# Changes to a minibinder against (3R)-hydroxymyristoyl-[ACP] dehydratase

The target was (3R)-hydroxymyristoyl-[ACP] dehydratase from Flavobacteriaceae.

Target sequence: MILHNFYRITQKSVTAQQRTTEIEINKDHEIYNGHFPGRPVTPGVVLMQLFKEEVERHFQKQLQLVRAENVKFMAVCNPSEDAKVILESEIEETGEFIKLKGLAKNGKGNVLKISSLYRILS

Starting binder sequence: QKVSDVKVAPSAKLSGGTVELAVLLEDKKGKAKIQYLKVPASEANEITAKQARKAAKKAGVKVVEKALKKQPDIIIKFNGDYFQ

Backbone model:
């Protein structure tokens, strides 16, 4: 996991195949200094990384992104307007791979929809 | 040594048919680093491991090359207007 001091988990609901996590984003995180001055916008790659960290946390394993498909950014995530994000994850483990179907939401609606494949590292 | 994992996504439209991609890198210390890469708009819809390695090199971020070689095809397909 690499998003240090970026967010905290405020609630979660976990089963073997499903994970719902509510996070609070740190709107003062250094990532926003360059993206963008005066208008914080959560970078799309950071939203994708949130799901990787959800899956890493779910399995207690290090993962590598193999591919991401059907990536759809549906709204801007501005933590100064709404710092709460809900991460919904459908998770399937098959051999050394993990499949993720992810949906990120905030108070305005859907933010990101993604399908990812991860390889399990040792 | 930590495994580097590289992600790229559109960040901004620029003039002249150019877009800015945000590149999320993990440095050797395990810290997130975001760098920006300007590319032709024709290249923005599908991202490969080669483009990710090129962005890391331009950013001066040293990545674990074995991890990048195990990602032979990073295909990221975008839908809708994601430039802000």

All structures and binding outcomes described here were predicted by computation, and none was measured in an experiment.

Trial 1. The first change was L24→Y, on the binder's second strand, where the leucine rested against the target's I2, V45 and Q49. The variant was predicted to bind more weakly, so the starting sequence remained the working design. It could not be placed on the target with confidence, which left the tyrosine's contacts unknown. A long, rigid ring with a polar tip may have been a poor fit for the largely nonpolar spot that leucine had occupied.

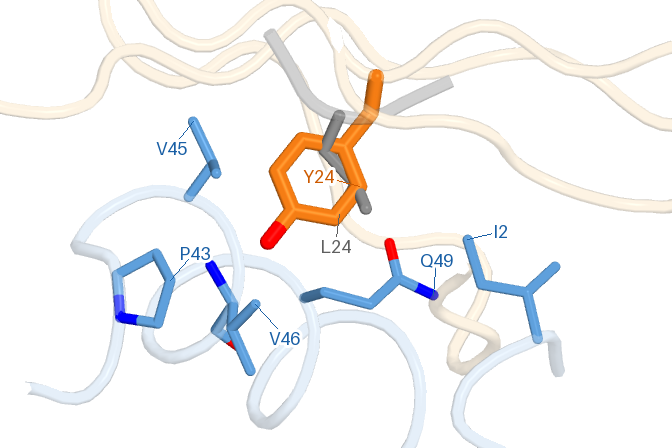
L24→Y near target residues I2, V45 and Q49, with the old side chain in gray, the new one in orange and the target's residues in blue. Each close-up shows one of several predicted models, with close polar atoms joined by dashes; the text goes by what most predictions agree on, which may be fewer bonds.

Trial 2. D5→Y + D73→Y replaced two loop aspartates. The binder's D5 lay against the target's K52, formed a salt bridge with it and hydrogen-bonded to the backbone of target L65, while D73 only grazed target V66. Predicted binding was weaker, and no reliable model of the complex emerged. Losing the salt bridge was a plausible cost, since tyrosine carries no charge to pair with lysine, but the two changes were not separated.

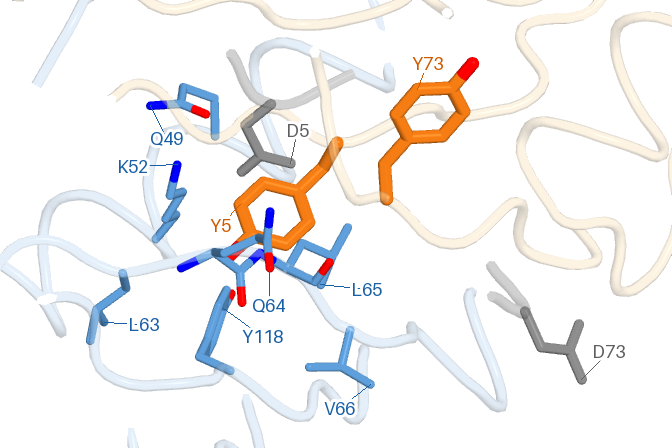
D5→Y + D73→Y, with the target's K52, Q64, L65 and V66.

Trial 3. On the third strand, I34→G + Y36→L altered an isoleucine that touched the target's I31 and P43 and a tyrosine that leaned on its H35. The pair was predicted to diminish binding. The binder's position became uncertain, so any explanation was an inference: glycine removed a hydrophobic side chain and tends to loosen a strand, and leucine offered the histidine no aromatic face.

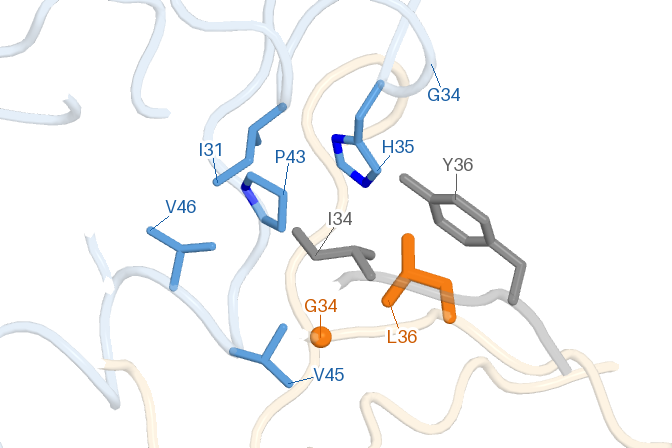
I34→G + Y36→L beside the target's I31, H35 and P43.

Trial 4. Next came K7→Y + I34→K. On the first strand, K7 ran across the target's V45, Q49, K52 and L65, hydrogen-bonding to Q49 and holding its positive charge near that of K52. The binder's I34 met target I31 and P43. This variant was predicted to bind more weakly than the working design, and it had no well-defined bound arrangement. Any relief of charge repulsion at position 7 may have been outweighed by the bulk of tyrosine, or by a new charge facing nonpolar residues at position 34.

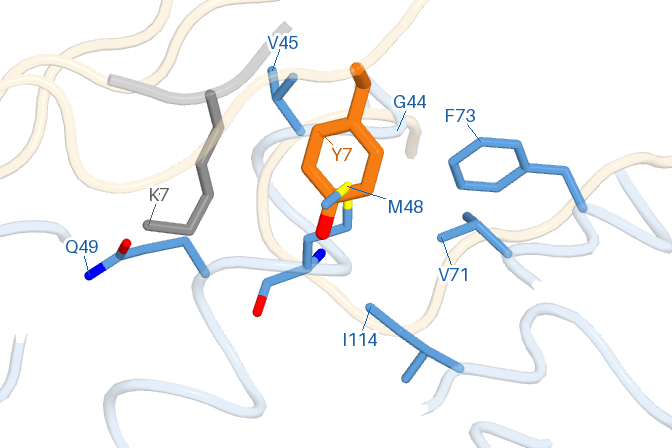
K7→Y among target residues V45, M48, Q49 and F73.

Trial 5. A22→I + L24→S redistributed bulk along the second strand, where A22 brushed the target's V45 and L24 covered its I2, V45 and Q49. Predicted binding came out weaker, with a model too uncertain to yield contacts. Small, polar serine probably could not stand in for leucine, although the larger residue at position 22 may also have interfered.

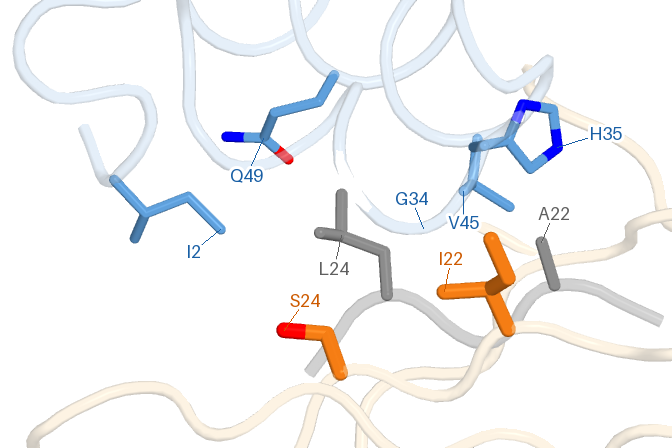
A22→I + L24→S, shown with the target's I2, V45 and Q49.

Trial 6. G30→F + I74→W introduced two aromatic residues. The backbone of G30, on the third strand, hydrogen-bonded to the target's H4, and loop residue I74 made glancing contact with target V66. Together the changes were predicted to diminish binding. No dependable complex was obtained. Glycine may have allowed a backbone shape that phenylalanine could not adopt, or tryptophan may have been too large for its site.

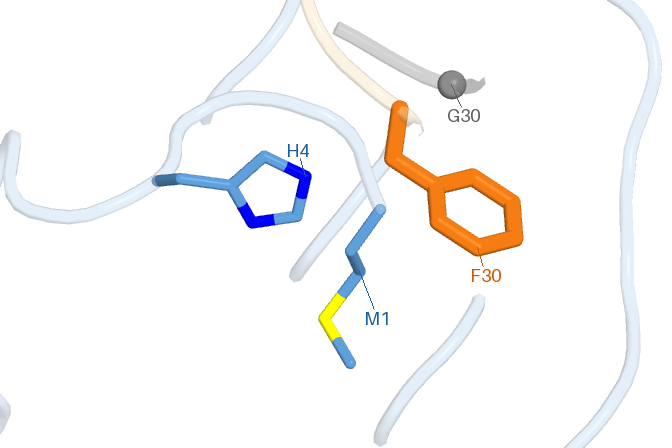
G30→F next to the target's M1 and H4.

Trial 7. In A32→E + D73→Y, the third-strand alanine had sat against the target's I2, and the loop aspartate had just reached its V66. The resulting binder was predicted to bind more weakly and could not be positioned reliably. A carboxylate would be an awkward neighbor for isoleucine. However, D73→Y had also been part of trial 2, so the tyrosine could equally have contributed.

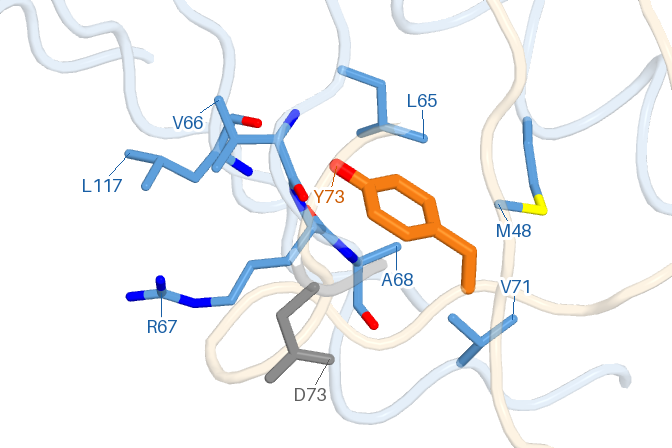
D73→Y with target residues L65, V66, R67 and A68.

Trial 8. Y36→V + A67→S changed the tyrosine lying on the target's H35 and an alanine in the binder's second helix that lightly touched target Q64. Predicted binding was weaker, and the bound geometry was left in doubt. As in trial 3, the ring at position 36 was gone, which suggested that it was useful, but both trials included a second change.

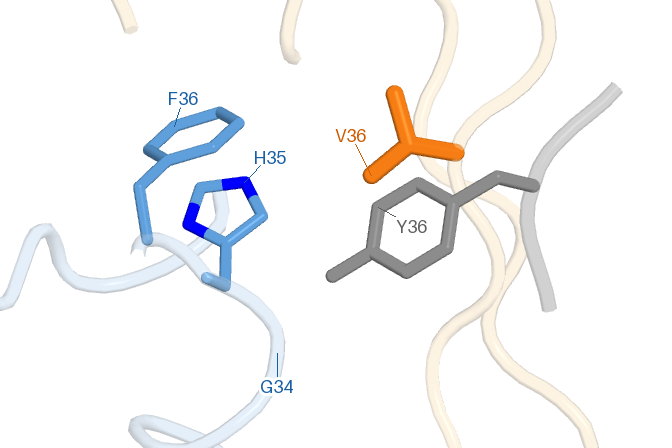
Y36→V near the target's G34, H35 and F36.

Trial 9. K77→W + N79→D fell on the fifth strand, where both original residues made backbone hydrogen bonds with the backbone of the target's V71. The combination was predicted to diminish binding, leaving the starting sequence as the working design. There was no trustworthy complex to inspect. Strand pairing does not use side chains directly, so one or both changes may have disturbed it indirectly, through bulk or charge.

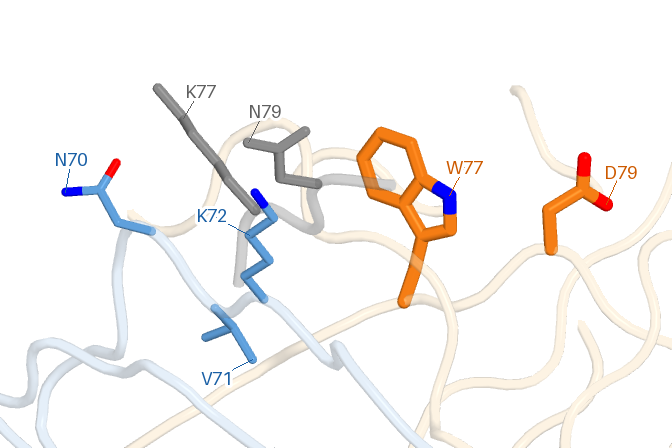
K77→W + N79→D alongside the target's N70, V71 and K72.

Trial 10. K7→I + V8→A changed neighbors on the first strand. K7 touched the target's V45, Q49, K52 and L65, with a hydrogen bond to Q49 and its charge close to K52, while V8 skimmed target V45. This variant was predicted to bind far more tightly and became the working design. I7 nestled against V45, M48 and Q49 of the target helix, and A8 lightly touched V45 and M48 there. Isoleucine probably suited this partly nonpolar surface while removing the repulsion between lysines, enough to outweigh the lost hydrogen bond. It is also more compact than the tyrosine of trial 4. The contacts pointed toward position 7, but the gain belonged to the pair.

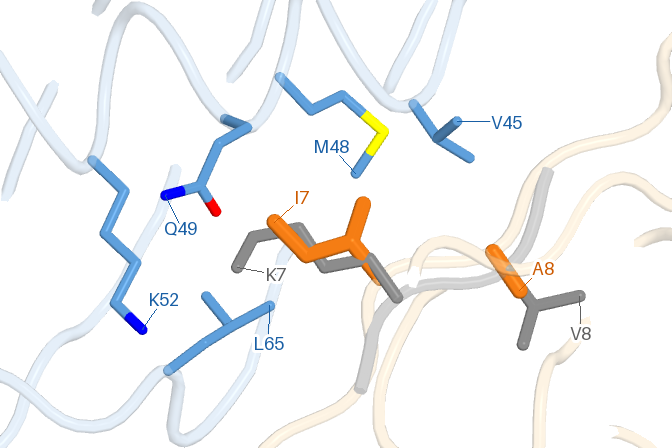
K7→I + V8→A, with the target's V45, M48, Q49 and K52.

Trial 11. N79→D was now made alone. In the working design, N79 lay against the target's N70 and K72 and paired with the backbone of its V71. The change was predicted to boost binding and was carried forward. D79 kept the same contacts, and the binder's Q84 gained one with target V41. A negative charge beside target K72 was probably favorable, although no salt bridge appeared. This cast suspicion on K77→W in trial 9, with the caveat that the surrounding sequence had since changed.

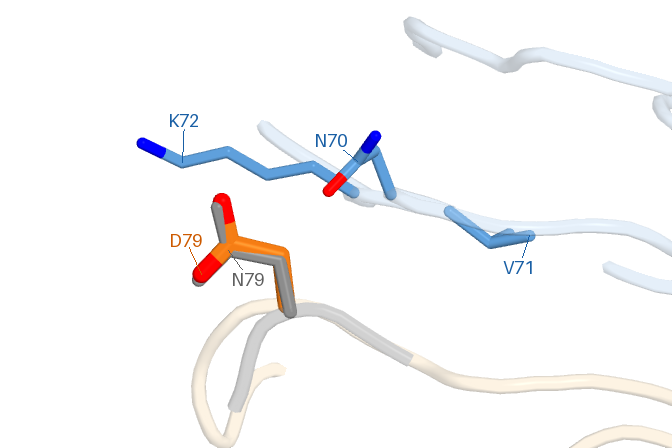
N79→D beside target residues N70, V71 and K72.

Trial 12. D73→E + I74→L made two conservative substitutions in the loop before the fifth strand, where neither residue now had a consistent contact with the target. Predicted binding was stronger, and both joined the working design. E73 formed a salt bridge with the target's R119, and L74 settled against its L65. Elsewhere, binder V3 regained contact with target L121, and the backbone of binder K70 hydrogen-bonded to target Q64. The binder's Y36 lost a hydrogen bond to target H35, and its Q84 lost contact with target V41. Glutamate's extra reach and leucine's different branching probably let each find a partner, though neither was tested alone.

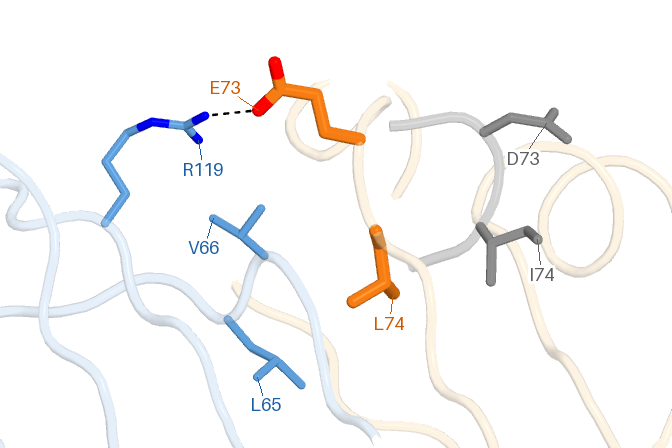
D73→E + I74→L with the target's L65, V66 and R119.

Trial 13. V3→E + Q84→A altered both ends of the binder. V3 rested on the target's L121, while Q84 made a backbone-to-backbone hydrogen bond with target G44 and a further hydrogen bond to the backbone of target A75. Predicted binding was essentially unchanged, and the changes were not kept. E3 still touched L121 of the target, and A84 retained the bond to target G44 but lost the one to A75. Both ends seemed tolerant, unless opposing effects had cancelled.

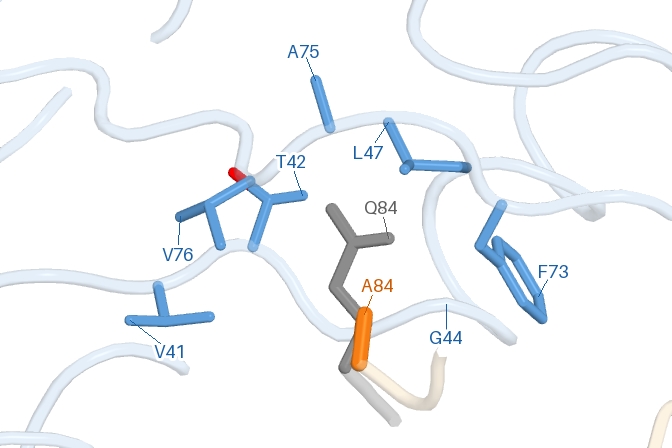
Q84→A near the target's V41, G44, F73 and A75.

Trial 14. Y36→K + K77→Y exchanged residue types between the third and fifth strands. Y36 by now only grazed the target's H35. K77 paired through its backbone with the target's A68, N70 and V71, lay against its E69 and sat near the like charge of its R67. The variant was predicted to bind far more weakly. Y77 kept the backbone bonds and touched target R67 and E69, while K36 still grazed the histidine. The binder's I7 gained contacts with target K52 and L65, but its S4 lost a hydrogen bond to target Q64 and its Y82 came off target F73. These shifts did not readily explain so large a drop. Lysine at 77 may have complemented target E69, or tyrosine at 36 may have supported the binder's own sheet.

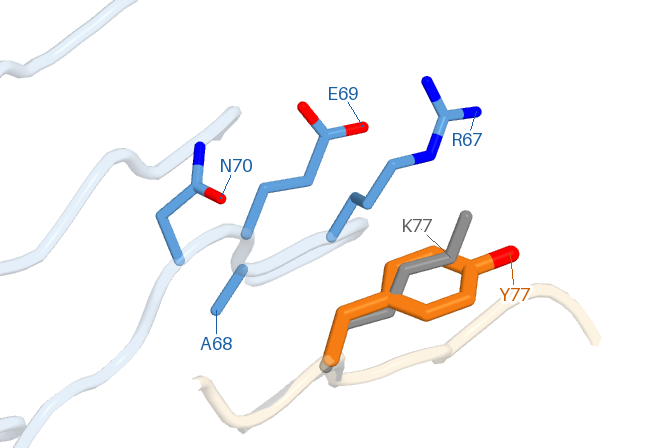
K77→Y along target residues R67, A68, E69 and N70.

Trial 15. L24→F + L74→F replaced two leucines, the first lying on the target's I2, V45 and Q49 and the second on its L65. These changes were predicted to diminish binding and were dropped. F24 kept the same partners, but F74 only brushed target L65 and V66. On the third strand, G30 and A32 lost their backbone hydrogen bonds to target H4 and I2, respectively, and I34 lost contact with target V45. The ring at position 24 may have wedged that strand away from the target, which would fit the tyrosine result in trial 1, and poorer packing at 74 may have added to the cost.

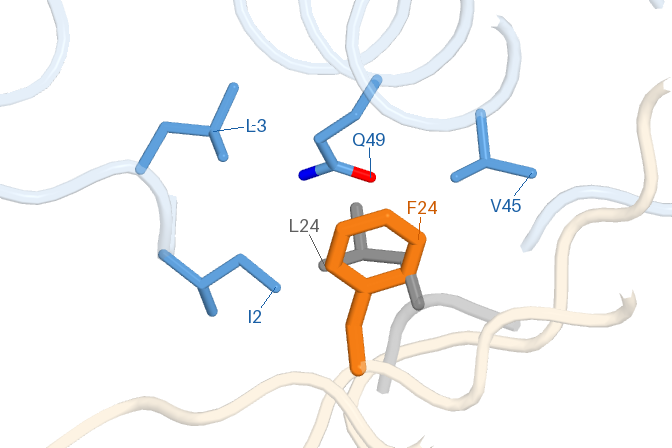
L24→F among the target's I2, L3, V45 and Q49.

Trial 16. A22→F + K31→N changed an alanine that now sat against the target's V45 and a third-strand lysine in marginal contact with its I2, H4 and E30. Predicted binding was weaker than for the working design. F22 spread across target H35, P43 and V45, and N31 still brushed target I2 and H4. Binder F83 gained contact with target F73, but binder I34 and I75 lost their packing against target V45 and R67, respectively. The phenylalanine at 22 may have won its contacts by displacing I34, and removing a positive charge near target E30 could also have mattered.

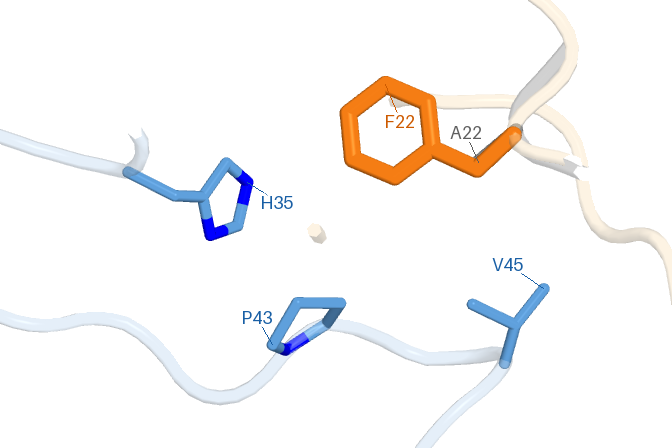
A22→F with target residues H35, P43 and V45.

The best design overall was the one from trial 12, carrying K7→I + V8→A + D73→E + I74→L + N79→D. It was predicted to bind far more tightly than the starting binder, and its interface was modelled with confidence.

Final binder sequence: QKVSDVIAAPSAKLSGGTVELAVLLEDKKGKAKIQYLKVPASEANEITAKQARKAAKKAGVKVVEKALKKQPELIIKFDGDYFQ

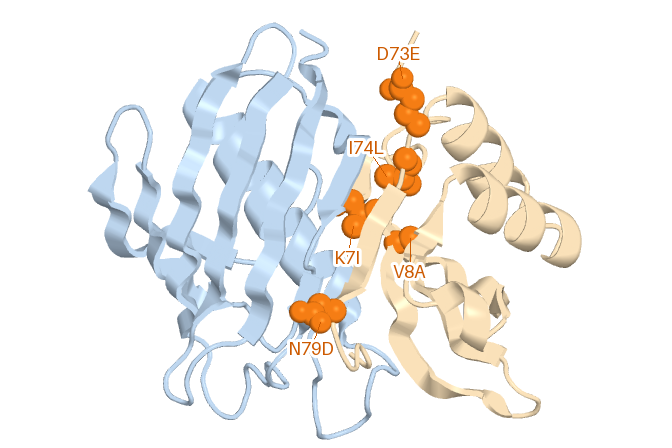
The whole final complex, with the target in pale blue, the binder in pale orange and the side chains that differ from the start as orange spheres.

The predictions favored a binder that paired a strand with the target's V66 to V71 segment and covered the adjoining helix with medium-sized aliphatic side chains. The binder's I75, K77 and D79 supplied the backbone pairing. Its I76 covered target M48, L65 and A68, and its A9, F78 and Y82 gathered around target F73. Isoleucine at binder position 7 and leucine at 24 covered the helix around target V45 and Q49, supported by alanine at 22 and isoleucine at 34, while leucine at 74 met target L65. Acidic residues were favored opposite the target's basic ones, with binder D5, E73 and D79 facing target K52, R119 and K72, respectively.

The predictions disfavored aromatic replacements at binder positions 22, 24, 74 and 77, a lysine at 7 beside target K52, and polar or charged replacements at the hydrophobic positions 24, 32 and 34. Every variant that gave up the binder's Y36 was also predicted to bind more weakly. Only L24→Y and N79→D were tested alone, so the other preferences were inferred from paired changes and modelled contacts.